# Fitting a nanobody to a YkgJ family cysteine cluster protein

A surface that mixes leucines and tyrosines with arginines poses a double problem: a binder must cover nonpolar side chains while accommodating the positive charges beside them. Such a site, on a YkgJ family cysteine cluster protein from Thermoprotei, was the target of this nanobody. Every structure and binding outcome here was computed, not measured.

Target sequence: MVLTLEDIERITAAGYRLEEFAEYRDGFVRLRNVDGHCVFLDPATGRCRIYPVRPLGCRLYPLVYDPVRDEVLVDDLCPRADEVRRAVGDPNRYRYVMRRLLRSALRTAQVYGEALRNTYPSPKE

Starting nanobody: QVQLVESGGGLVQAGGSLRLSCAASGREGIILSMGWFRQAPGKERDIVAAILYISFEPYYADSVKGRFTISRDNAKNTVYLQMNSLKPEDTAVYYCNAELADEDNGRIEYSWGQGTQVTVSS

Predicted starting complex, target first:
């Protein structure tokens, strides 16, 4: 999940350190994964430990954005994808919020990308 | 701007039930989530339950799980909180909250209701 500057501000204000939850990968600052799931997912309960301050992308999933075609799609990997398609109607209604997410994620990479690549301990741990 | 109007609060005996509703009106935008927070006297405002509008995923605080159910009206921008097996410690002002994206520019906005009192007598 890519992070916005506002996401980082909310999560750090809630008491988390940047290196604890963020990593630089593939040109973006992203939430870390642990054992195949989000670092904040409690696997025993299936709950997000930071629900009140959760990233914008978590509110929009399973919507995904194709910037080349300027299209919003439902992620087929979501187990409820067909249900989401029926309920959402035209996913392109979300185009502007998805573009805003992408622009903010690119800005986050400009601000924090260098610090996260060089920070010890490694975000992968 | 969106306006949130709560209803359904009141006085109830322990073990009783209440159903809160929250209706969103005005310039709606795209709702991303709606939910309920509560604040008891001398306490911080805490999340109670929420529902994501795209994935339908509900969230419940541990203190209410199994007793409270959040739901939404598919035809309207309204959410409900069914509160069963109420306890005196559930006494608080309950606030509706909504997160919205502006359909034309993608700006994210948050809105709060004025609150509704729930009092559970022992």
């Amino acid at each position: 999940m890519v992070l916005t500057l506002e996401d980082i501000e909310r999560i750090t204000a809630a008491g988390y350190r940047l290196e604890e939850f963020a990593e630089y990968r593939d040109g973006f600052v992203r939430l870390r994964n642990v054992d195949g799931h989000c670092v904040f997912l409690d696997p025993a309960t299936g709950r997000c430990r930071i629900y009140p301050v959760r990233p914008l992308g978590c509110r929009l999933y399973p919507l995904v954005y194709d910037p080349v075609r300027d299209e919003v799609l439902v992620d087929d990997l979501c187990p409820r994808a067909d249900e989401v398609r029926r309920a959402v109607g035209d996913p392109n209604r979300y185009r502007y919020v998805m573009r805003r997410l992408l622009r903010s994620a690119l800005r986050t990479a400009q601000v924090y990308g260098e610090a996260l690549r060089n920070t010890y301990p490694s975000p992968k741990e | 701007q969106v306006q949130l109007v709560e209803s359904g609060g009141g006085l109830v005996q322990a073990g009783g039930s209440l159903r809160l509703s929250c209706a969103a009106s005005g310039r709606e935008g795209i709702i991303l989530s709606m939910g309920w927070f509560r604040q008891a006297p001398g306490k911080e405002r805490d999340i109670v339950a929420a529902i994501l509008y795209i994935s339908f995923e509900p969230y419940y605080a541990d203190s209410v799980k199994g007793r409270f159910t959040i739901s939404r009206d598919n035809a309207k921008n309204t959410v409900y909180l069914q509160m069963n097996s109420l306890k005196p410690e559930d006494t608080a002002v309950y606030y509706c909250n909504a997160e919205l994206a502006d359909e034309d520019n993608g700006r994210i906005e948050y809105s709060w209701g004025q609150g509704t009192q729930v009092t559970v007598s022992s």

Numbering ran sequentially along each chain, without an antibody scheme. Initially, binder Leu32 and Ile54 met target Leu60, while binder Ile47, Ala50 and Tyr59 gathered around target Tyr51. Binder Asp62, Glu99 and Glu103 formed salt bridges with target Arg47, Arg59 and Arg93, respectively. Each variant was compared with the parent sequence, the leading design at that point.

## F56V + Y110R

F56V + Y110R was predicted to be tolerated, leaving the parent sequence unchanged. In CDR2, Phe56 had rested against target Arg80, Glu83, Val84 and Ala87; valine only grazed Ala87. In CDR3, Arg110 brought positive charge near target Arg10 and Arg59. New contacts from binder Arg107 and Ile108 may have compensated.

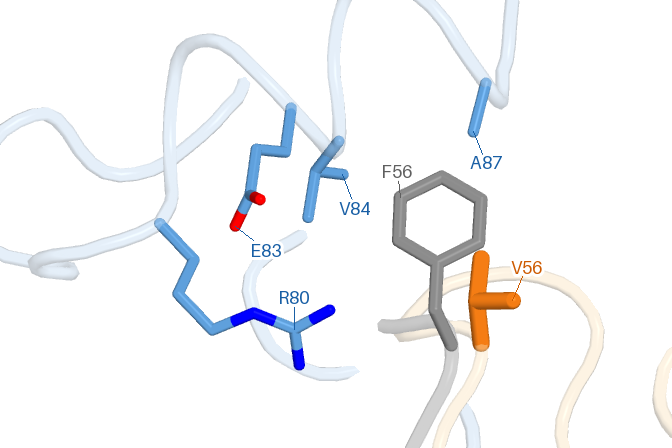
F56V beside target Arg80, Glu83, Val84 and Ala87, with the old side chain gray, the new one orange and target residues blue. Dashes in these pictures mark polar contacts in a single prediction; only those that persist from model to model count as bonds in the text.

## I30L

I30L was expected to enhance affinity and entered the parent sequence. Both isomers at this CDR1 position touched target Arg93 and Tyr94, so the contacts did not explain the gain. Leucine, branching farther from the backbone, may have fitted more comfortably.

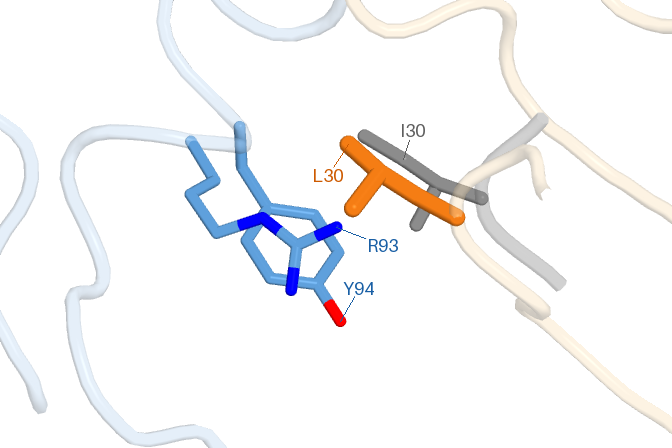
I30L beside target Arg93 and Tyr94.

## I51V + L52F

I51V + L52F gave a predicted loss and was discarded. In CDR2, Val51 gave up a faint contact with target Tyr51. Phe52 kept leucine's contact with that tyrosine and also reached target Arg54 and Arg59. The ring may have crowded this polar spot, although neither mutation was tested alone.

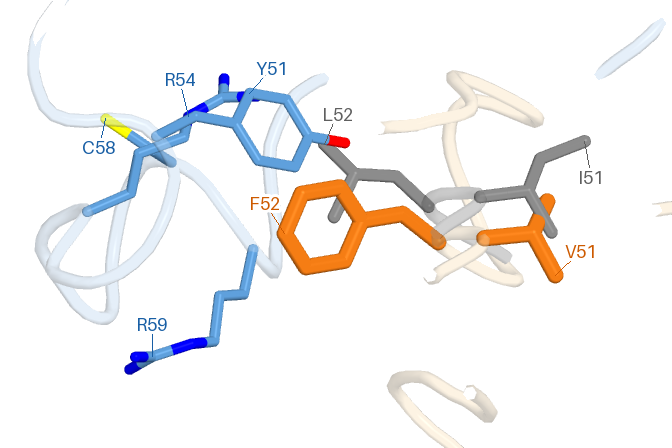
I51V + L52F near target Tyr51, Arg54, Cys58 and Arg59.

## F56H + I108L

F56H + I108L left predicted affinity about level and was not kept. Of phenylalanine's partners, His56 retained only target Ala87, while CDR3 Leu108 met target Leu56 as isoleucine had. The broad contact of binder Phe56 again appeared dispensable.

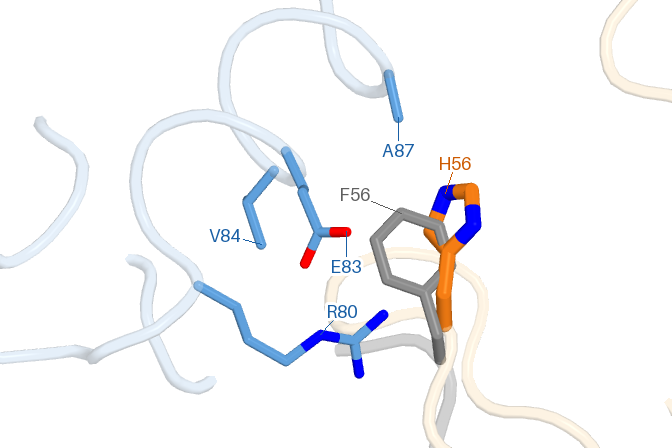
F56H beside target Arg80, Glu83, Val84 and Ala87.

## L32Y + Y59I + E103D

L32Y + Y59I + E103D was predicted to be damaging and was rejected. CDR1 Tyr32 spread from target Leu60 onto Leu56 and Arg59, and CDR2 Ile59 stayed against target Tyr51. The shorter Asp103 in CDR3 lost the salt bridge to target Arg93, and binder Ala101 left target Val97. No single cause could be separated.

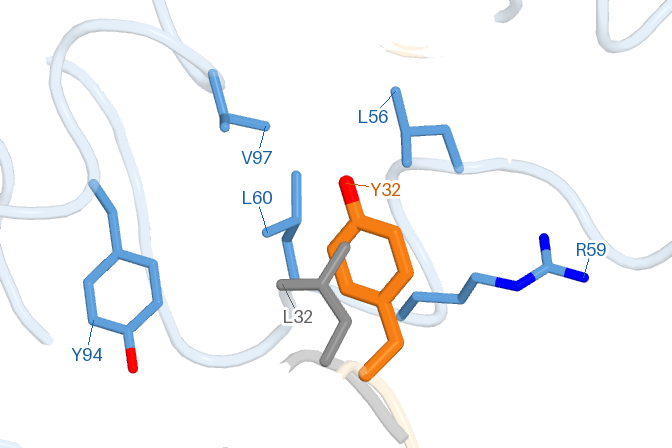
L32Y among target Leu56, Arg59, Leu60, Tyr94 and Val97.

## L30Y

L30Y was expected to reduce affinity, so Leu30 stayed. Tyrosine abandoned target Arg93 and Tyr94 for Val97, and the salt bridge from binder Glu103 to target Arg93 disappeared. The ring was probably too large for the place leucine occupied.

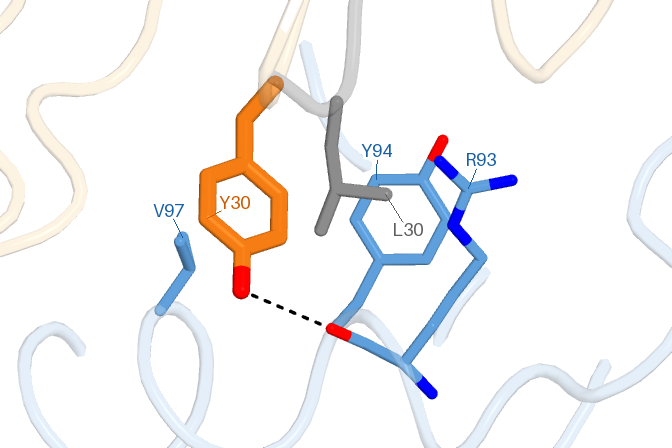
L30Y near target Arg93, Tyr94 and Val97.

## L32F

A predicted loss followed L32F, which was dropped. Like tyrosine earlier, phenylalanine added target Leu56 and Arg59 to the existing Leu60 contact. This single mutation showed that a wider contact need not help, perhaps because the rigid ring fitted poorly against the target helix.

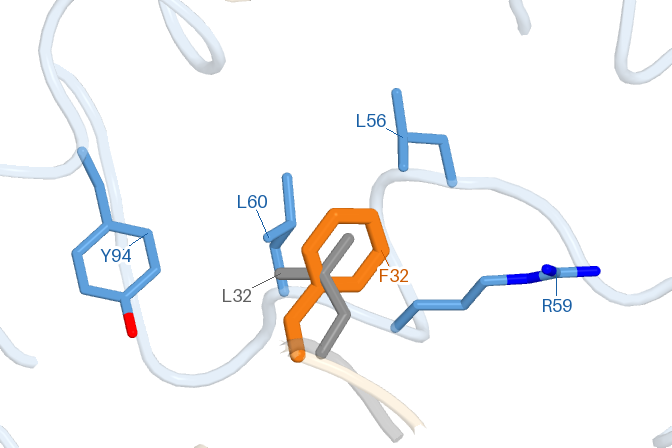
L32F among target Leu56, Arg59, Leu60 and Tyr94.

## L52N + E109S

L52N + E109S was predicted to be advantageous and became the parent sequence. Asn52 exchanged leucine's nonpolar contact with target Tyr51 for a hydrogen bond to the backbone of target Arg59. Binder Glu57 gained a salt bridge with target Arg80, and binder Leu32 reached target Tyr94. CDR3 position 109 had no consistent partner before or after, making the small amide the likelier, though unproven, contributor.

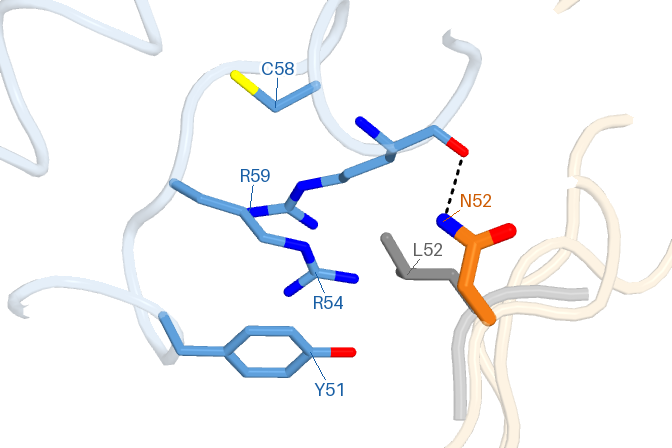
L52N near target Tyr51, Arg54, Cys58 and Arg59.

## A50W + Y59M

A50W + Y59M produced a large predicted loss and was discarded. Both CDR2 positions still touched target Tyr51, but framework Ile47 no longer did. Salt bridges from binder Glu57 to target Arg80 and binder Glu99 to target Arg54 also vanished. Tryptophan in place of a methyl group may have wedged the surfaces apart, though Met59 could have shared responsibility.

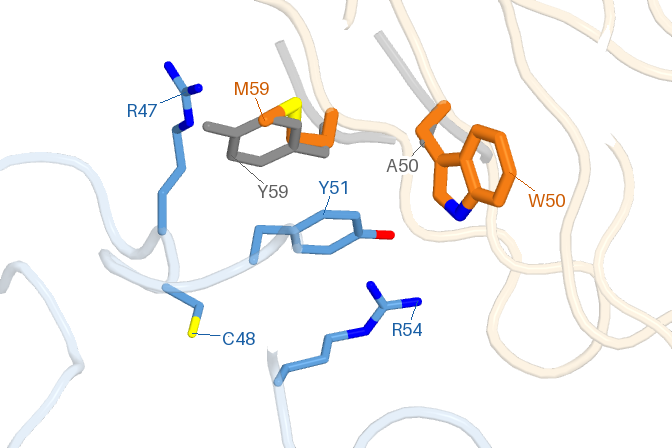
A50W + Y59M near target Arg47, Cys48, Tyr51 and Arg54.

## S55Q + Y59L + N105K

S55Q + Y59L + N105K was predicted to be severely damaging and was rejected. Previously, CDR2 Ser55 had made a backbone hydrogen bond with target Arg80, binder Tyr59 had met target Tyr51, and CDR3 Asn105 had brushed target Tyr96 and Arg100. The variant could not be placed reliably on the target, so its contacts offered no explanation.

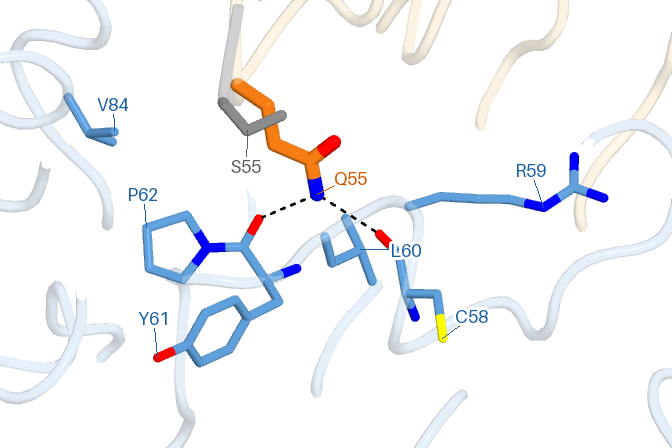
S55Q near target Cys58, Arg59, Leu60, Tyr61, Pro62 and Val84.

## G106L

G106L was predicted to be tolerated but was not adopted. Glycine in CDR3 had skimmed target Tyr96, Val97 and Arg100; leucine lay against target Leu56, Arg100 and Leu101. Binder Ser55 lost its bond to target Arg80 and binder Leu32 left target Tyr94, possibly cancelling the added nonpolar contact.

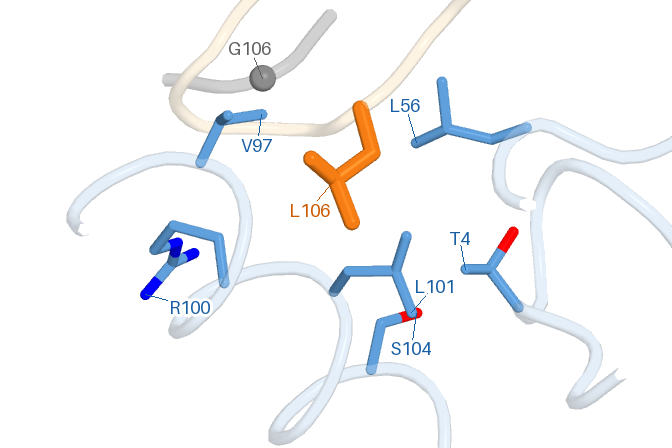
G106L near target Leu56, Val97, Arg100 and Leu101, with the old binder laid onto the new pose.

## N52Y + Y110N

N52Y + Y110N was expected to reduce affinity and was set aside. Tyr52 touched target Tyr51, Arg54, Cys58 and Arg59 and hydrogen-bonded to Arg54, but forfeited the bond to the Arg59 backbone. Asn110 lost tyrosine's hydrogen bond to that same arginine, and binder Leu32 left target Leu60. As with Phe52, an aromatic ring here accompanied a predicted loss, suggesting limited room.

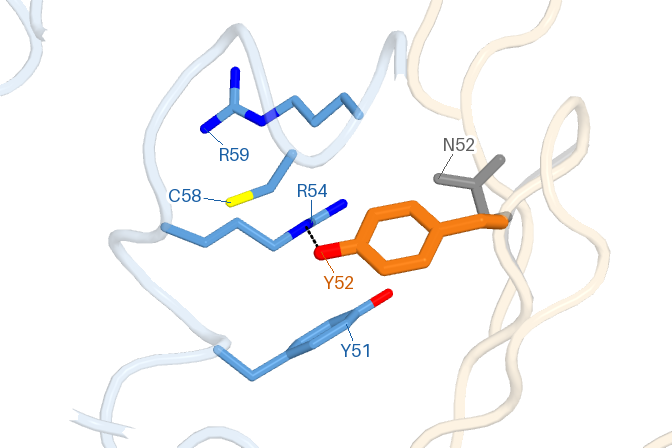
N52Y near target Tyr51, Arg54, Cys58 and Arg59.

## L32E + G106A + I108V

For L32E + G106A + I108V the predicted loss was large, and the parent sequence stood. Glu32 touched target Arg59 without forming a salt bridge and put a carboxylate against target Leu60, plausibly a costly burial of charge. Ala106 met target Arg100, Val108 traded target Leu56 for Arg59, and binder Glu103 lost its salt bridge with target Arg93.

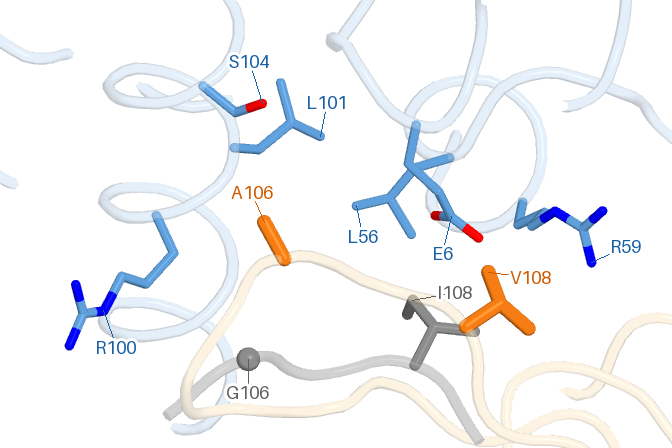
G106A + I108V near target Glu6, Leu56, Arg59 and Arg100, with the old binder laid onto the new pose.

## F56Q + Y59S + R107N

F56Q + Y59S + R107N was predicted to be damaging and was not retained. Gln56 kept only target Glu83 and Ala87, while CDR3 Asn107 replaced a like-charge approach to target Arg100 with a hydrogen bond. Ser59 still touched target Tyr51, but binder Glu99 lost its salt bridge with target Arg54. Since position 56 had accepted other residues, removal of the binder's Tyr59 ring was a reasonable suspect.

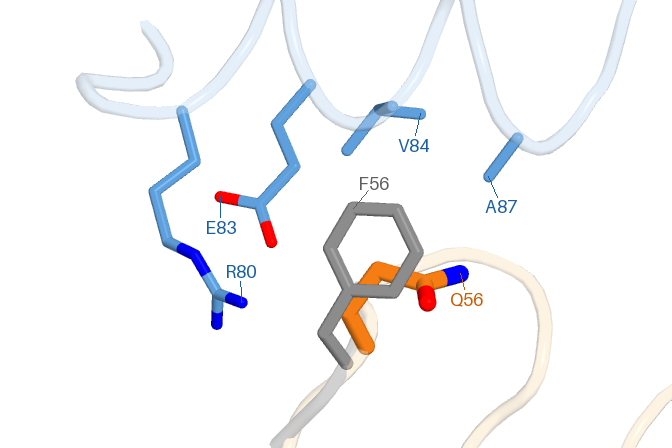
F56Q beside target Arg80, Glu83, Val84 and Ala87.

## N105T

N105T was expected to leave affinity essentially unchanged and was not kept. Threonine, like asparagine, only brushed target Tyr96 and Arg100, consistent with a position at the rim of the interface.

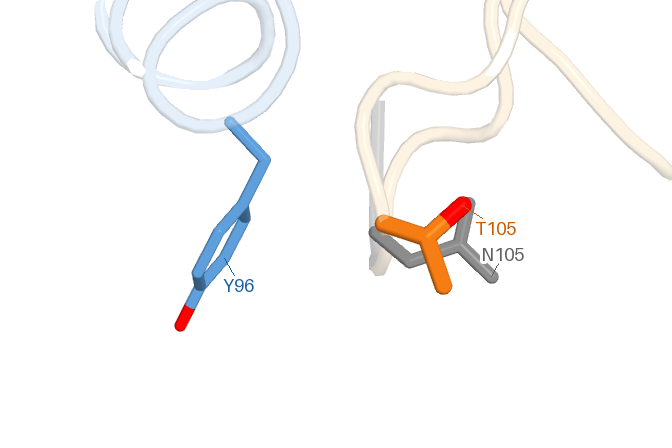
N105T beside target Tyr96.

## F56G + G106L + Y110N

F56G + G106L + Y110N was predicted to be tolerated, and the parent sequence remained. Gly56 replaced the ring's contacts with a backbone hydrogen bond to target Arg80, and Leu106 reached target Glu6, Leu56 and Arg100. Asn110 again lost the bond to target Arg59, so that bond appeared nonessential in this combination.

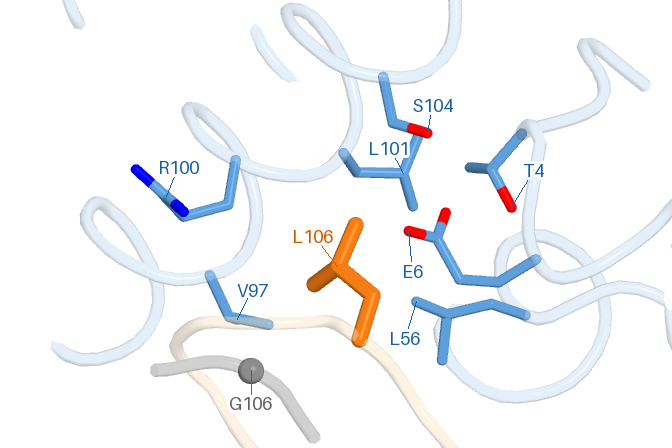
G106L near target Glu6, Leu56, Val97 and Arg100, with the old binder laid onto the new pose.

## S33A + F56G + A101L

S33A + F56G + A101L brought a predicted gain and was carried forward. CDR1 Ala33 lightly touched target Tyr51 as well as serine's partner, Arg54. Gly56 again made a backbone hydrogen bond with target Arg80, against which binder Glu57 now also rested. In CDR3, Leu101 kept alanine's contact with target Val97 and extended to target Leu56. Better coverage of that nonpolar pair may have helped, but no mutation was isolated.

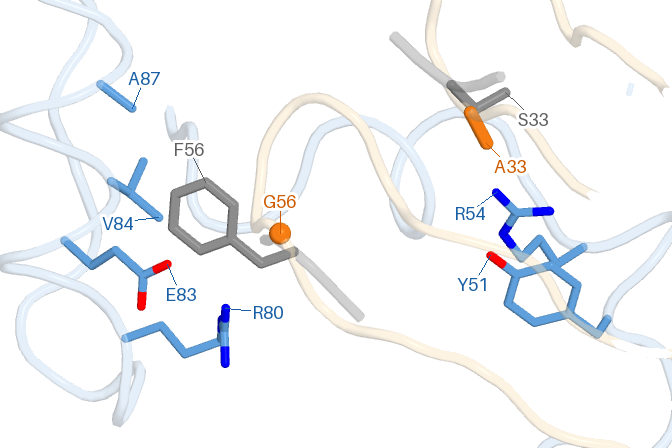
S33A + F56G near target Tyr51, Arg54, Arg80, Glu83, Val84 and Ala87.

## What the predictions favored at this site

The best design overall carried I30L + S33A + L52N + F56G + A101L + E109S. It was predicted to bind far better than the starting nanobody, through a confidently modelled interface.

Final nanobody: QVQLVESGGGLVQAGGSLRLSCAASGREGLILAMGWFRQAPGKERDIVAAINYISGEPYYADSVKGRFTISRDNAKNTVYLQMNSLKPEDTAVYYCNAELLDEDNGRISYSWGQGTQVTVSS

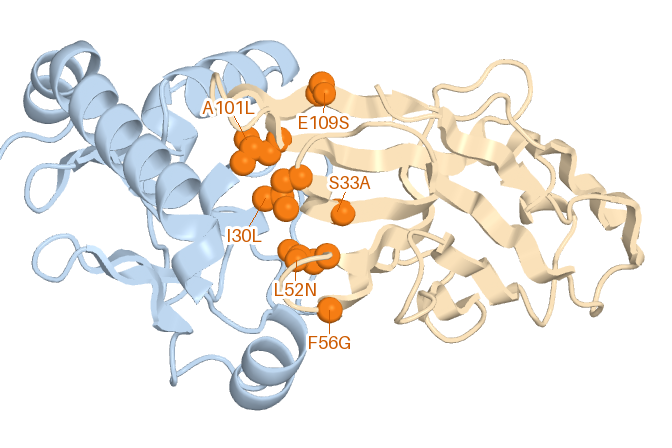
The final complex, with the target pale blue, the binder pale orange and side chains that differ from the start as orange spheres.

The predictions favored aliphatic side chains over the nonpolar patch: binder Leu30 against target Tyr94, Leu32 and Ile54 against target Leu60, and Leu101 and Ile108 against target Leu56. Around target Tyr51, they retained binder Ile47, a small Ala50 and an aromatic Tyr59. Every variant replacing that binder tyrosine fared worse, although each also carried other mutations.

For the arginines, the favored partners were acids and hydrogen-bonding groups. Binder Asp62 paired with target Arg47, Glu57 with target Arg80, and Glu99 with target Arg54 and Arg59. Binder Asn52 bonded to the target's Arg59 backbone, and positions 55 and 56 made backbone hydrogen bonds with target Arg80, with no ring needed at 56.

The predictions argued against aromatic rings at binder positions 30 and 32. On the weaker evidence of combined mutations, they also disfavored rings at 50 and 52 and a negative charge at 32. Side chains of suitable size and polarity generally fared better than those that simply touched more of the target.